Designing a helical minibinder against TsaE

The starting design is a 69-residue minibinder that lays two helices against TsaE, a tRNA threonylcarbamoyladenosine biosynthesis protein from Alphaproteobacteria. All structures and binding effects described here are computed predictions, not measurements.

Target sequence: MFKHIFDINEESKTKYIAEEVSKTCQKGDILALSGRMGSGKTTFIRYFIRNITDIKKVTSPSYNLMLPYTSNKLIIYHMDVWRIKNSEEVLPLGIVEMFESSIFLIEWAEKILDILPSNLLKVSIDIKNDIRVLKLEGNNTWKNKLKKLIDNEKV

Starting binder: SEEEREDAKAAAREAIRFIRRQWERAKRRGMSEQVREYAKNQLYHLLDQYADDPDAVRLIRRLLREIEQ

The predicted pose of the binder on its target:
């Protein structure tokens, strides 16, 4: 299990991290985003989707639960489960069967962790003492995929 | 590029097929009321994304009509 923390007091840093993460993703990958309202979860996802698909119009799915974006033989689902009580409300959508063929970007993913695979990348955005921080947590596969991003941070 | 546009169109058709499978699964399980609005919202989102692709629009609108029944 790896962890890495970035200071992201500028939106340009969120943009940079989201874009670099998106370059490493492929179908089957799941990003589980957590953090309080206004922390930057949707901003991260917007930059992610814009970079990997070139689609400019990225809207929050908050009223719609999940929205697909397609480009380059890739399907990306942006989910926002803020209004969902628990995983029983999303199981009828069959999303578990879709994980292997899509990329999922899930806001408020802690509400449905019981149906998510363990190989997800956790993206936590928090504000501590007026400092916005972004934490990445994942398995060794994710550590290797994100090595370039992490190594550039040390420079 | 033109190749990237054709790839995007193929991905759109795959997404439509996924939504059709979600809907068919919901019907078989007696869960169509729970899923109808979510399926419709996904299709409207794709419709906005592919408004200039007549084949995609036709497939999306056909599935929307089936869901509305």

The binder's first helix runs from the target's T70–I75 stretch to its L93 and E97. The second begins near target P92 and follows target N64 through T70. Each variant is compared with the reference, meaning the best design so far.

The first variant is A11N/I19F/R25K. Binder A11 packs against target T70 and K73, I19 has no steady target contact, and R25 forms a salt bridge with target E97. The result is a large predicted loss, with no reliable binding arrangement. A polar amide may suit the packing site at 11 poorly, but the three effects cannot be separated.

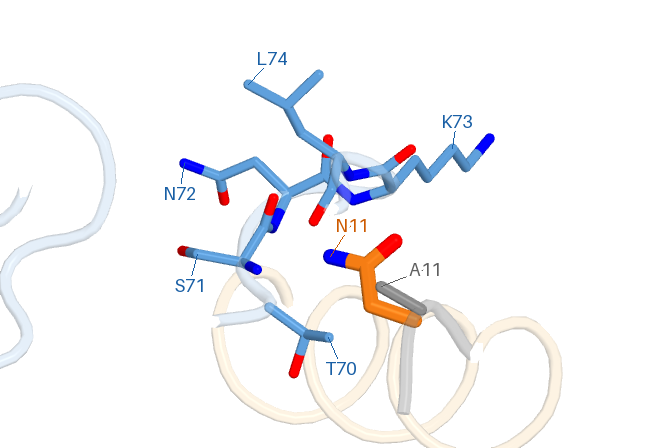
A11N overlaid on the reference pose near target T70–L74, with the old side chain gray, the new one orange and target residues blue. Each close-up shows one of several predicted models, with close polar atoms joined by dashes; the text counts only contacts that most of the models share.

Q22M replaces a glutamine that rests on target L93 and hydrogen-bonds to its backbone. Predicted affinity is higher, and this becomes the reference. Methionine gives up the hydrogen bond but keeps the packing, while binder R29 gains contact with target P92. A flexible, nonpolar side chain probably suits the leucine better than an amide, which is costly to strip of water.

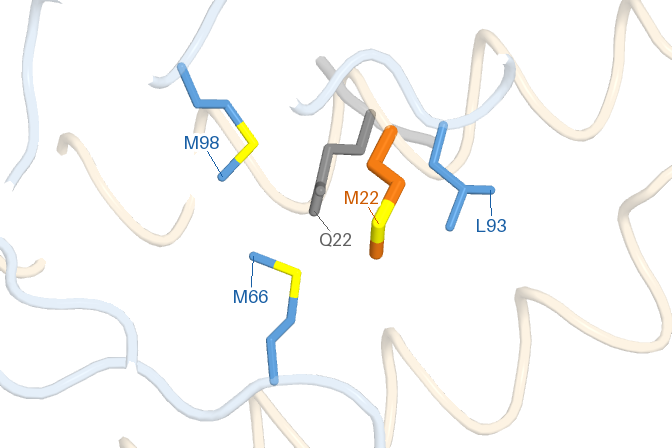
Q22M with target M66, L93 and M98.

N41A removes a side chain that both packs on and hydrogen-bonds to target N64. The change is predicted to be advantageous and is carried forward. Alanine still touches N64. It favors a helix more than asparagine does, which may outweigh a hydrogen bond that water could equally supply.

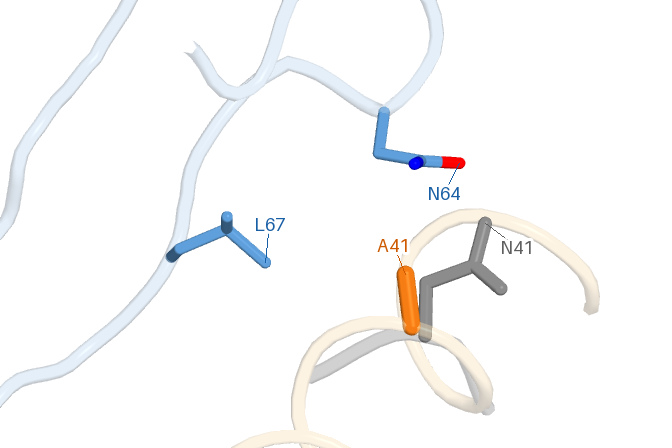
N41A with target N64 and L67.

Next comes A11D/F18V/A41F. In the reference, A11 sits on target T70 and K73, F18 on target I75 and M98, and A41 on target N64. The variant scores far below the reference. D11 touches target T70 and S71 and hydrogen-bonds to the backbone of N72 and K73; V18 contacts target I75 and Y77, and F41 adds target L67. Meanwhile binder D7 loses target N72 and K73, and M22 moves from target L93 to M98. The first helix seems to shift, though no single change can be blamed.

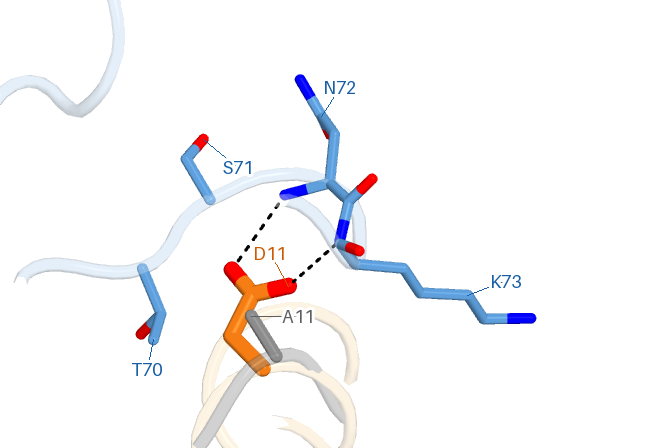
A11D with target T70–K73, the old binder overlaid on the new pose.

A11V alone enlarges the alanine facing target T70 and K73. It is predicted to be tolerated, with no clear gain, so the reference stays. Valine keeps both contacts, although binder D7 loses target K73. There appears to be room here for a branched hydrocarbon.

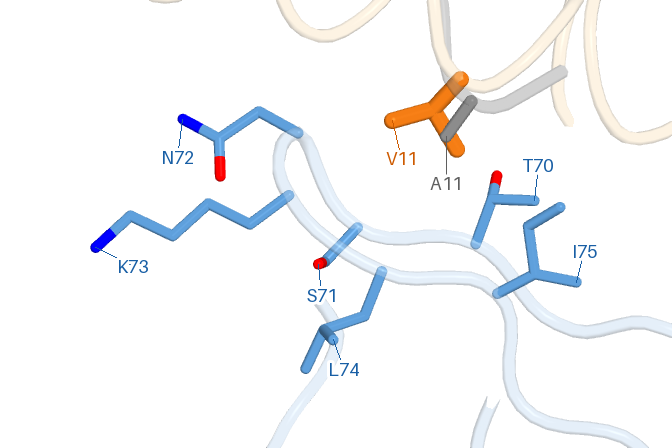
A11V with target T70–I75.

A11E puts a carboxylate at that same T70/K73 site on the target. Predicted affinity is much lower. Glutamate leaves both residues for target S71 and a hydrogen bond to the N72 backbone. Binder D7 and A15 lose their contacts, and new ones farther along, including a salt bridge from R29 to target E97, do not compensate. A nearby lysine might seem to invite an acid, but the site probably offers nonpolar packing against the lysine's carbon chain instead.

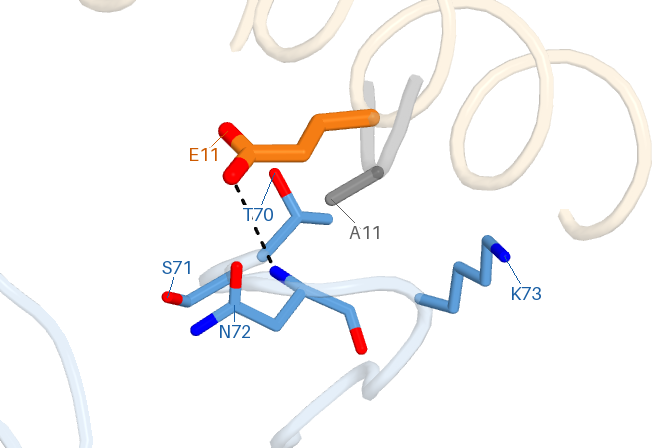
A11E with target T70–K73, the old binder overlaid on the new pose.

A11T/E14A/L46Y alters the residues packing on target T70 and K73, I75, and P68, respectively. The combination is predicted to be severely damaging, and the binder has no dependable placement. Threonine is about the size of the tolerated valine, so suspicion falls on its hydroxyl, the shortened side chain at 14, or tyrosine crowding the target's proline.

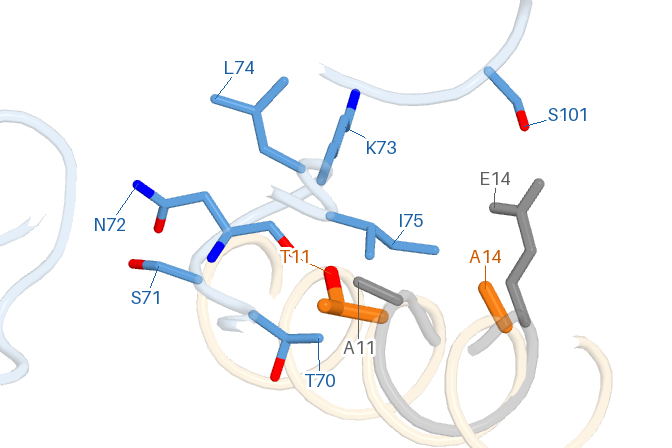
A11T and E14A overlaid on the reference pose near target T70–I75 and S101.

Y38I/A41W/Q49F works along the second helix. Y38 covers target N64, L65 and L93, and A41 touches target N64. Q49 packs on target I55 and hydrogen-bonds to the backbone of P68 and T70. A large predicted loss follows, leaving the complex too uncertain to read contacts from. Phenylalanine cannot make those hydrogen bonds and tryptophan may be too bulky, but neither is tested alone.

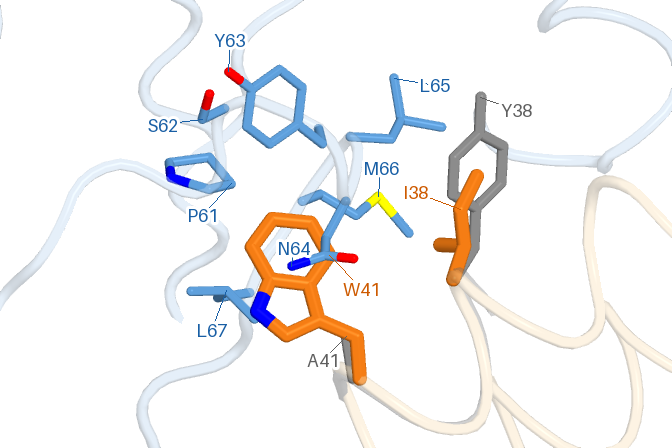
Y38I and A41W overlaid on the reference pose near target P61–L67.

In A15Y/F18W/R29S, the outgoing residues contact target I75, I75 and M98, and P92, in that order. This variant scores far below the reference and yields no trustworthy arrangement. Two larger rings a helical turn apart could overfill the space beside target I75, while serine probably cannot reach target P92.

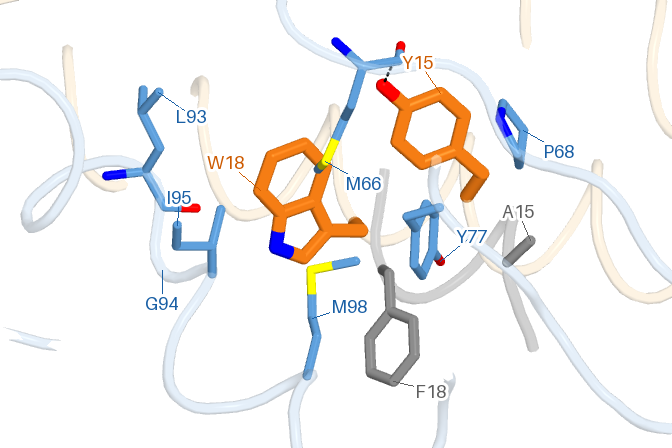
F18W and A15Y with target residues including M66, P68, Y77 and M98.

Q42R changes just the glutamine lying against target M66 and P68. Predicted affinity drops sharply, and no convincing docked structure emerges. Because this is a single change, it identifies a sensitive position. The likely problem is fitting a longer, charged side chain against two nonpolar residues.

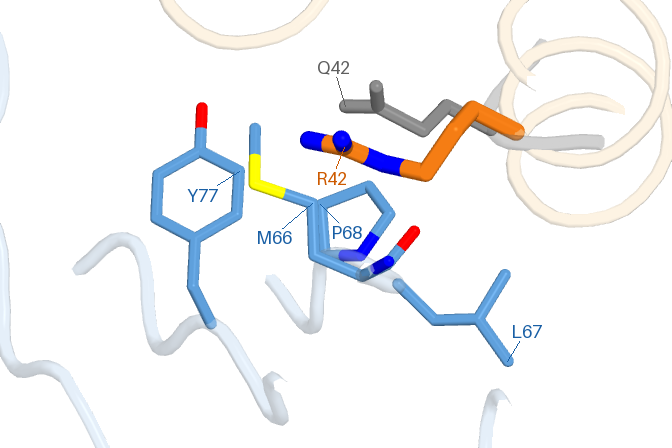
Q42R overlaid on the reference pose near target M66, L67, P68 and Y77.

E4D/A8S/H45R involves both helices. E4 only grazes target N72, while A8 packs on target S71 and shares a backbone hydrogen bond with N72. H45 contacts target L67, P68 and Y69 and hydrogen-bonds to the P68 backbone. The set is predicted to be very damaging, with the binding mode unresolved. Losing the closely fitted histidine is a plausible cause, though aspartate and serine may also weaken the first helix.

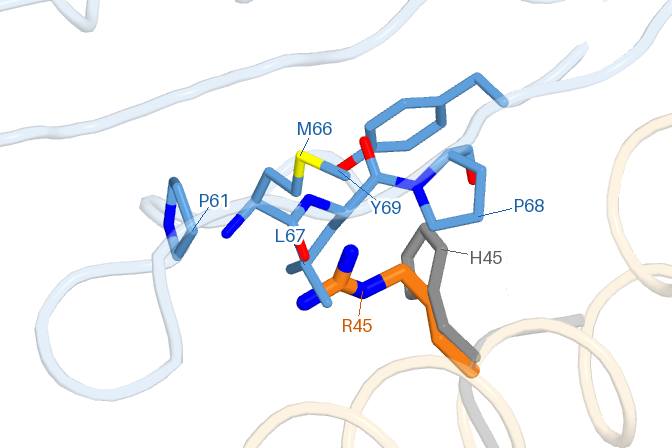
H45R overlaid on the reference pose near target P61 and M66–Y69.

F18H offers a smaller, polar ring in place of the phenylalanine on target I75 and M98. Predicted affinity is essentially unchanged, and the reference stands. Histidine hydrogen-bonds to target Y77 and S101 and packs on Y77 and M98. These polar contacts may roughly repay the lost packing on I75.

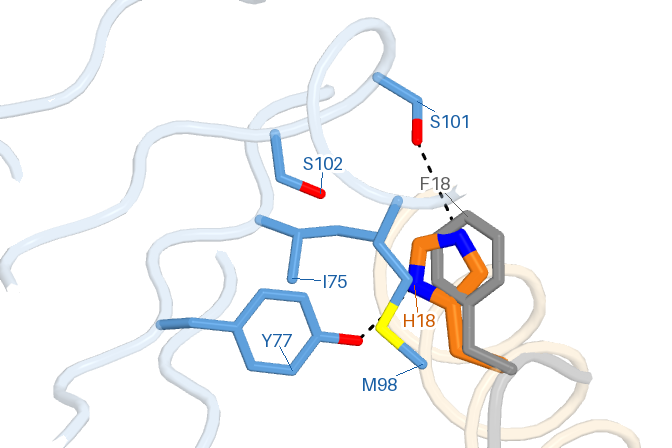
F18H with target I75, Y77, M98, S101 and S102.

F18L swaps that same ring, with its contacts to target I75 and M98, for an aliphatic side chain. It scores level with the reference and is not adopted. Leucine touches target S101 instead, and binder Q42 gains packing and a hydrogen bond with target Y77. Position 18 apparently does not require an aromatic residue.

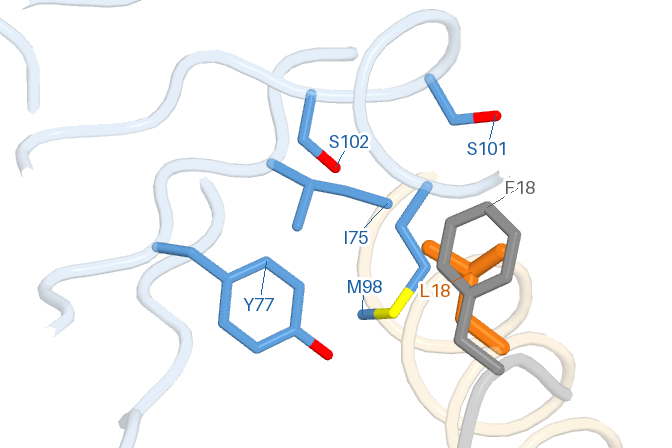
F18L with target I75, Y77, M98, S101 and S102.

Then there is A8R/A11I/E37G. A8 contacts target S71 and the N72 backbone, A11 rests on target T70 and K73, and E37 just brushes target N64. The outcome is a predicted gain, and all three changes enter the reference. I11 keeps both contacts and adds target L74, whereas R8 and G37 make only glancing contact with target N72 and N64. Binder R21 gains a salt bridge to target E97, and D7 loses target K73. Extra nonpolar packing by isoleucine would fit the other results at 11, but its share of the gain is not isolated.

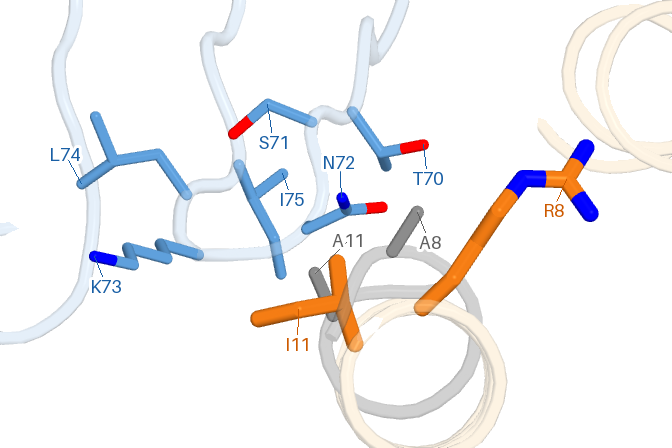
A11I and A8R with target T70–I75.

Q34M/Y38D/Q42D replaces Q34, which has no consistent target contact, Y38 on target N64, L65 and L93, and Q42 on target M66 and P68. Predicted affinity is far lower, and the binder cannot be placed with confidence. Two short acids probably sit badly on this largely nonpolar surface. That echoes Q42R, although the changes here are confounded.

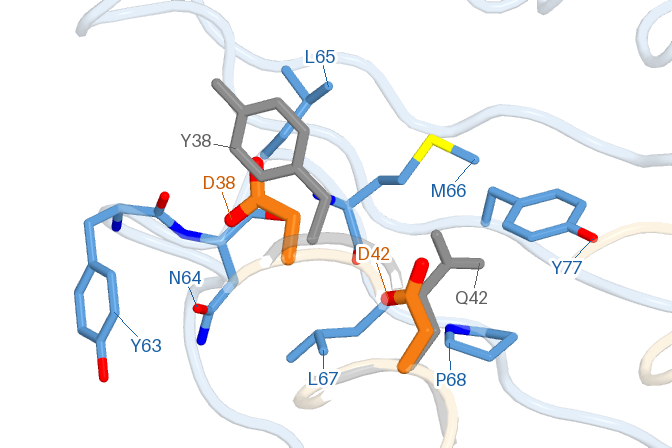
Y38D and Q42D overlaid on the reference pose near target Y63–P68 and Y77.

Y38T by itself removes the ring spanning target N64, L65 and L93. It is predicted to be tolerated without improving matters, so tyrosine stays. Threonine packs on target N64 and hydrogen-bonds to its backbone, and binder F18 gains target Y77. These contacts may offset the lost coverage, which suggests that losing the ring does not by itself explain the earlier results with Y38I and Y38D.

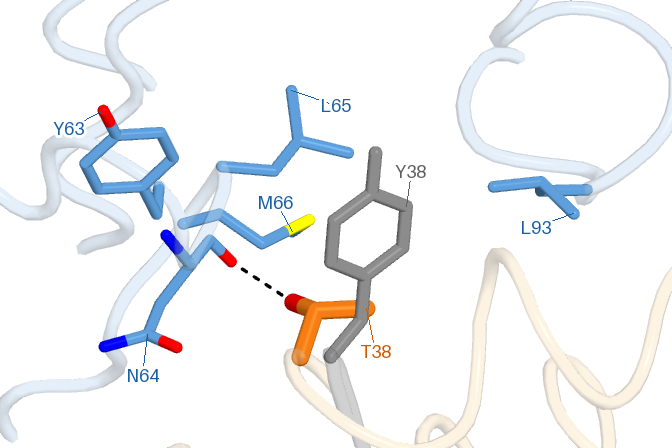
Y38T with target Y63–M66 and L93.

The best design overall carries A8R/A11I/Q22M/E37G/N41A. It scores far above the start, and its predicted interface is confident.

Final binder: SEEEREDRKAIAREAIRFIRRMWERAKRRGMSEQVRGYAKAQLYHLLDQYADDPDAVRLIRRLLREIEQ

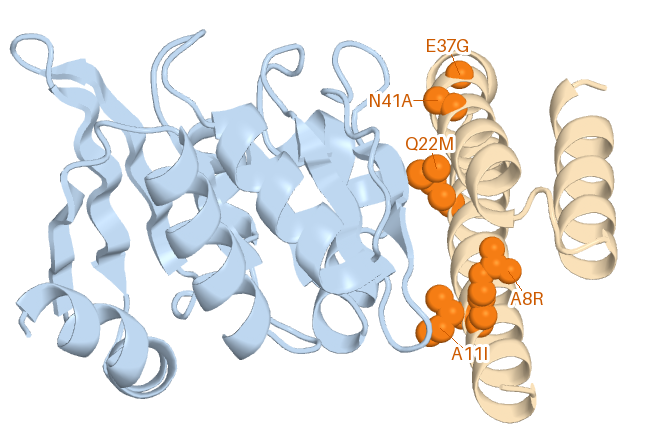
The final complex, with the target pale blue, the binder pale orange and side chains that differ from the start as orange spheres.

On the first helix, the predictions favor a nonpolar side chain at 11 against target T70, K73 and L74. Alanine and valine serve, isoleucine belongs to the best design, and glutamate should be avoided; other polar residues there fared poorly too, though only in combinations. Methionine is favored at 22 against target L93. Binder R21 and R25 pair with target E97, while position 18 accepts phenylalanine, histidine or leucine.

On the second helix, the predictions favor a small alanine at 41 beside target N64 and neutral glutamine, rather than a charged residue, at 42 against target M66 and P68. Position 38 takes tyrosine or threonine. Binder H45, L46, Q49 and Y50 cover target L67–T70 with packing and hydrogen bonds and are best retained, although none was changed alone. Overall, the modelled target prefers snug nonpolar contact and preserved hydrogen bonds along that strand, with caution about adding charge or large rings where the helices already sit close.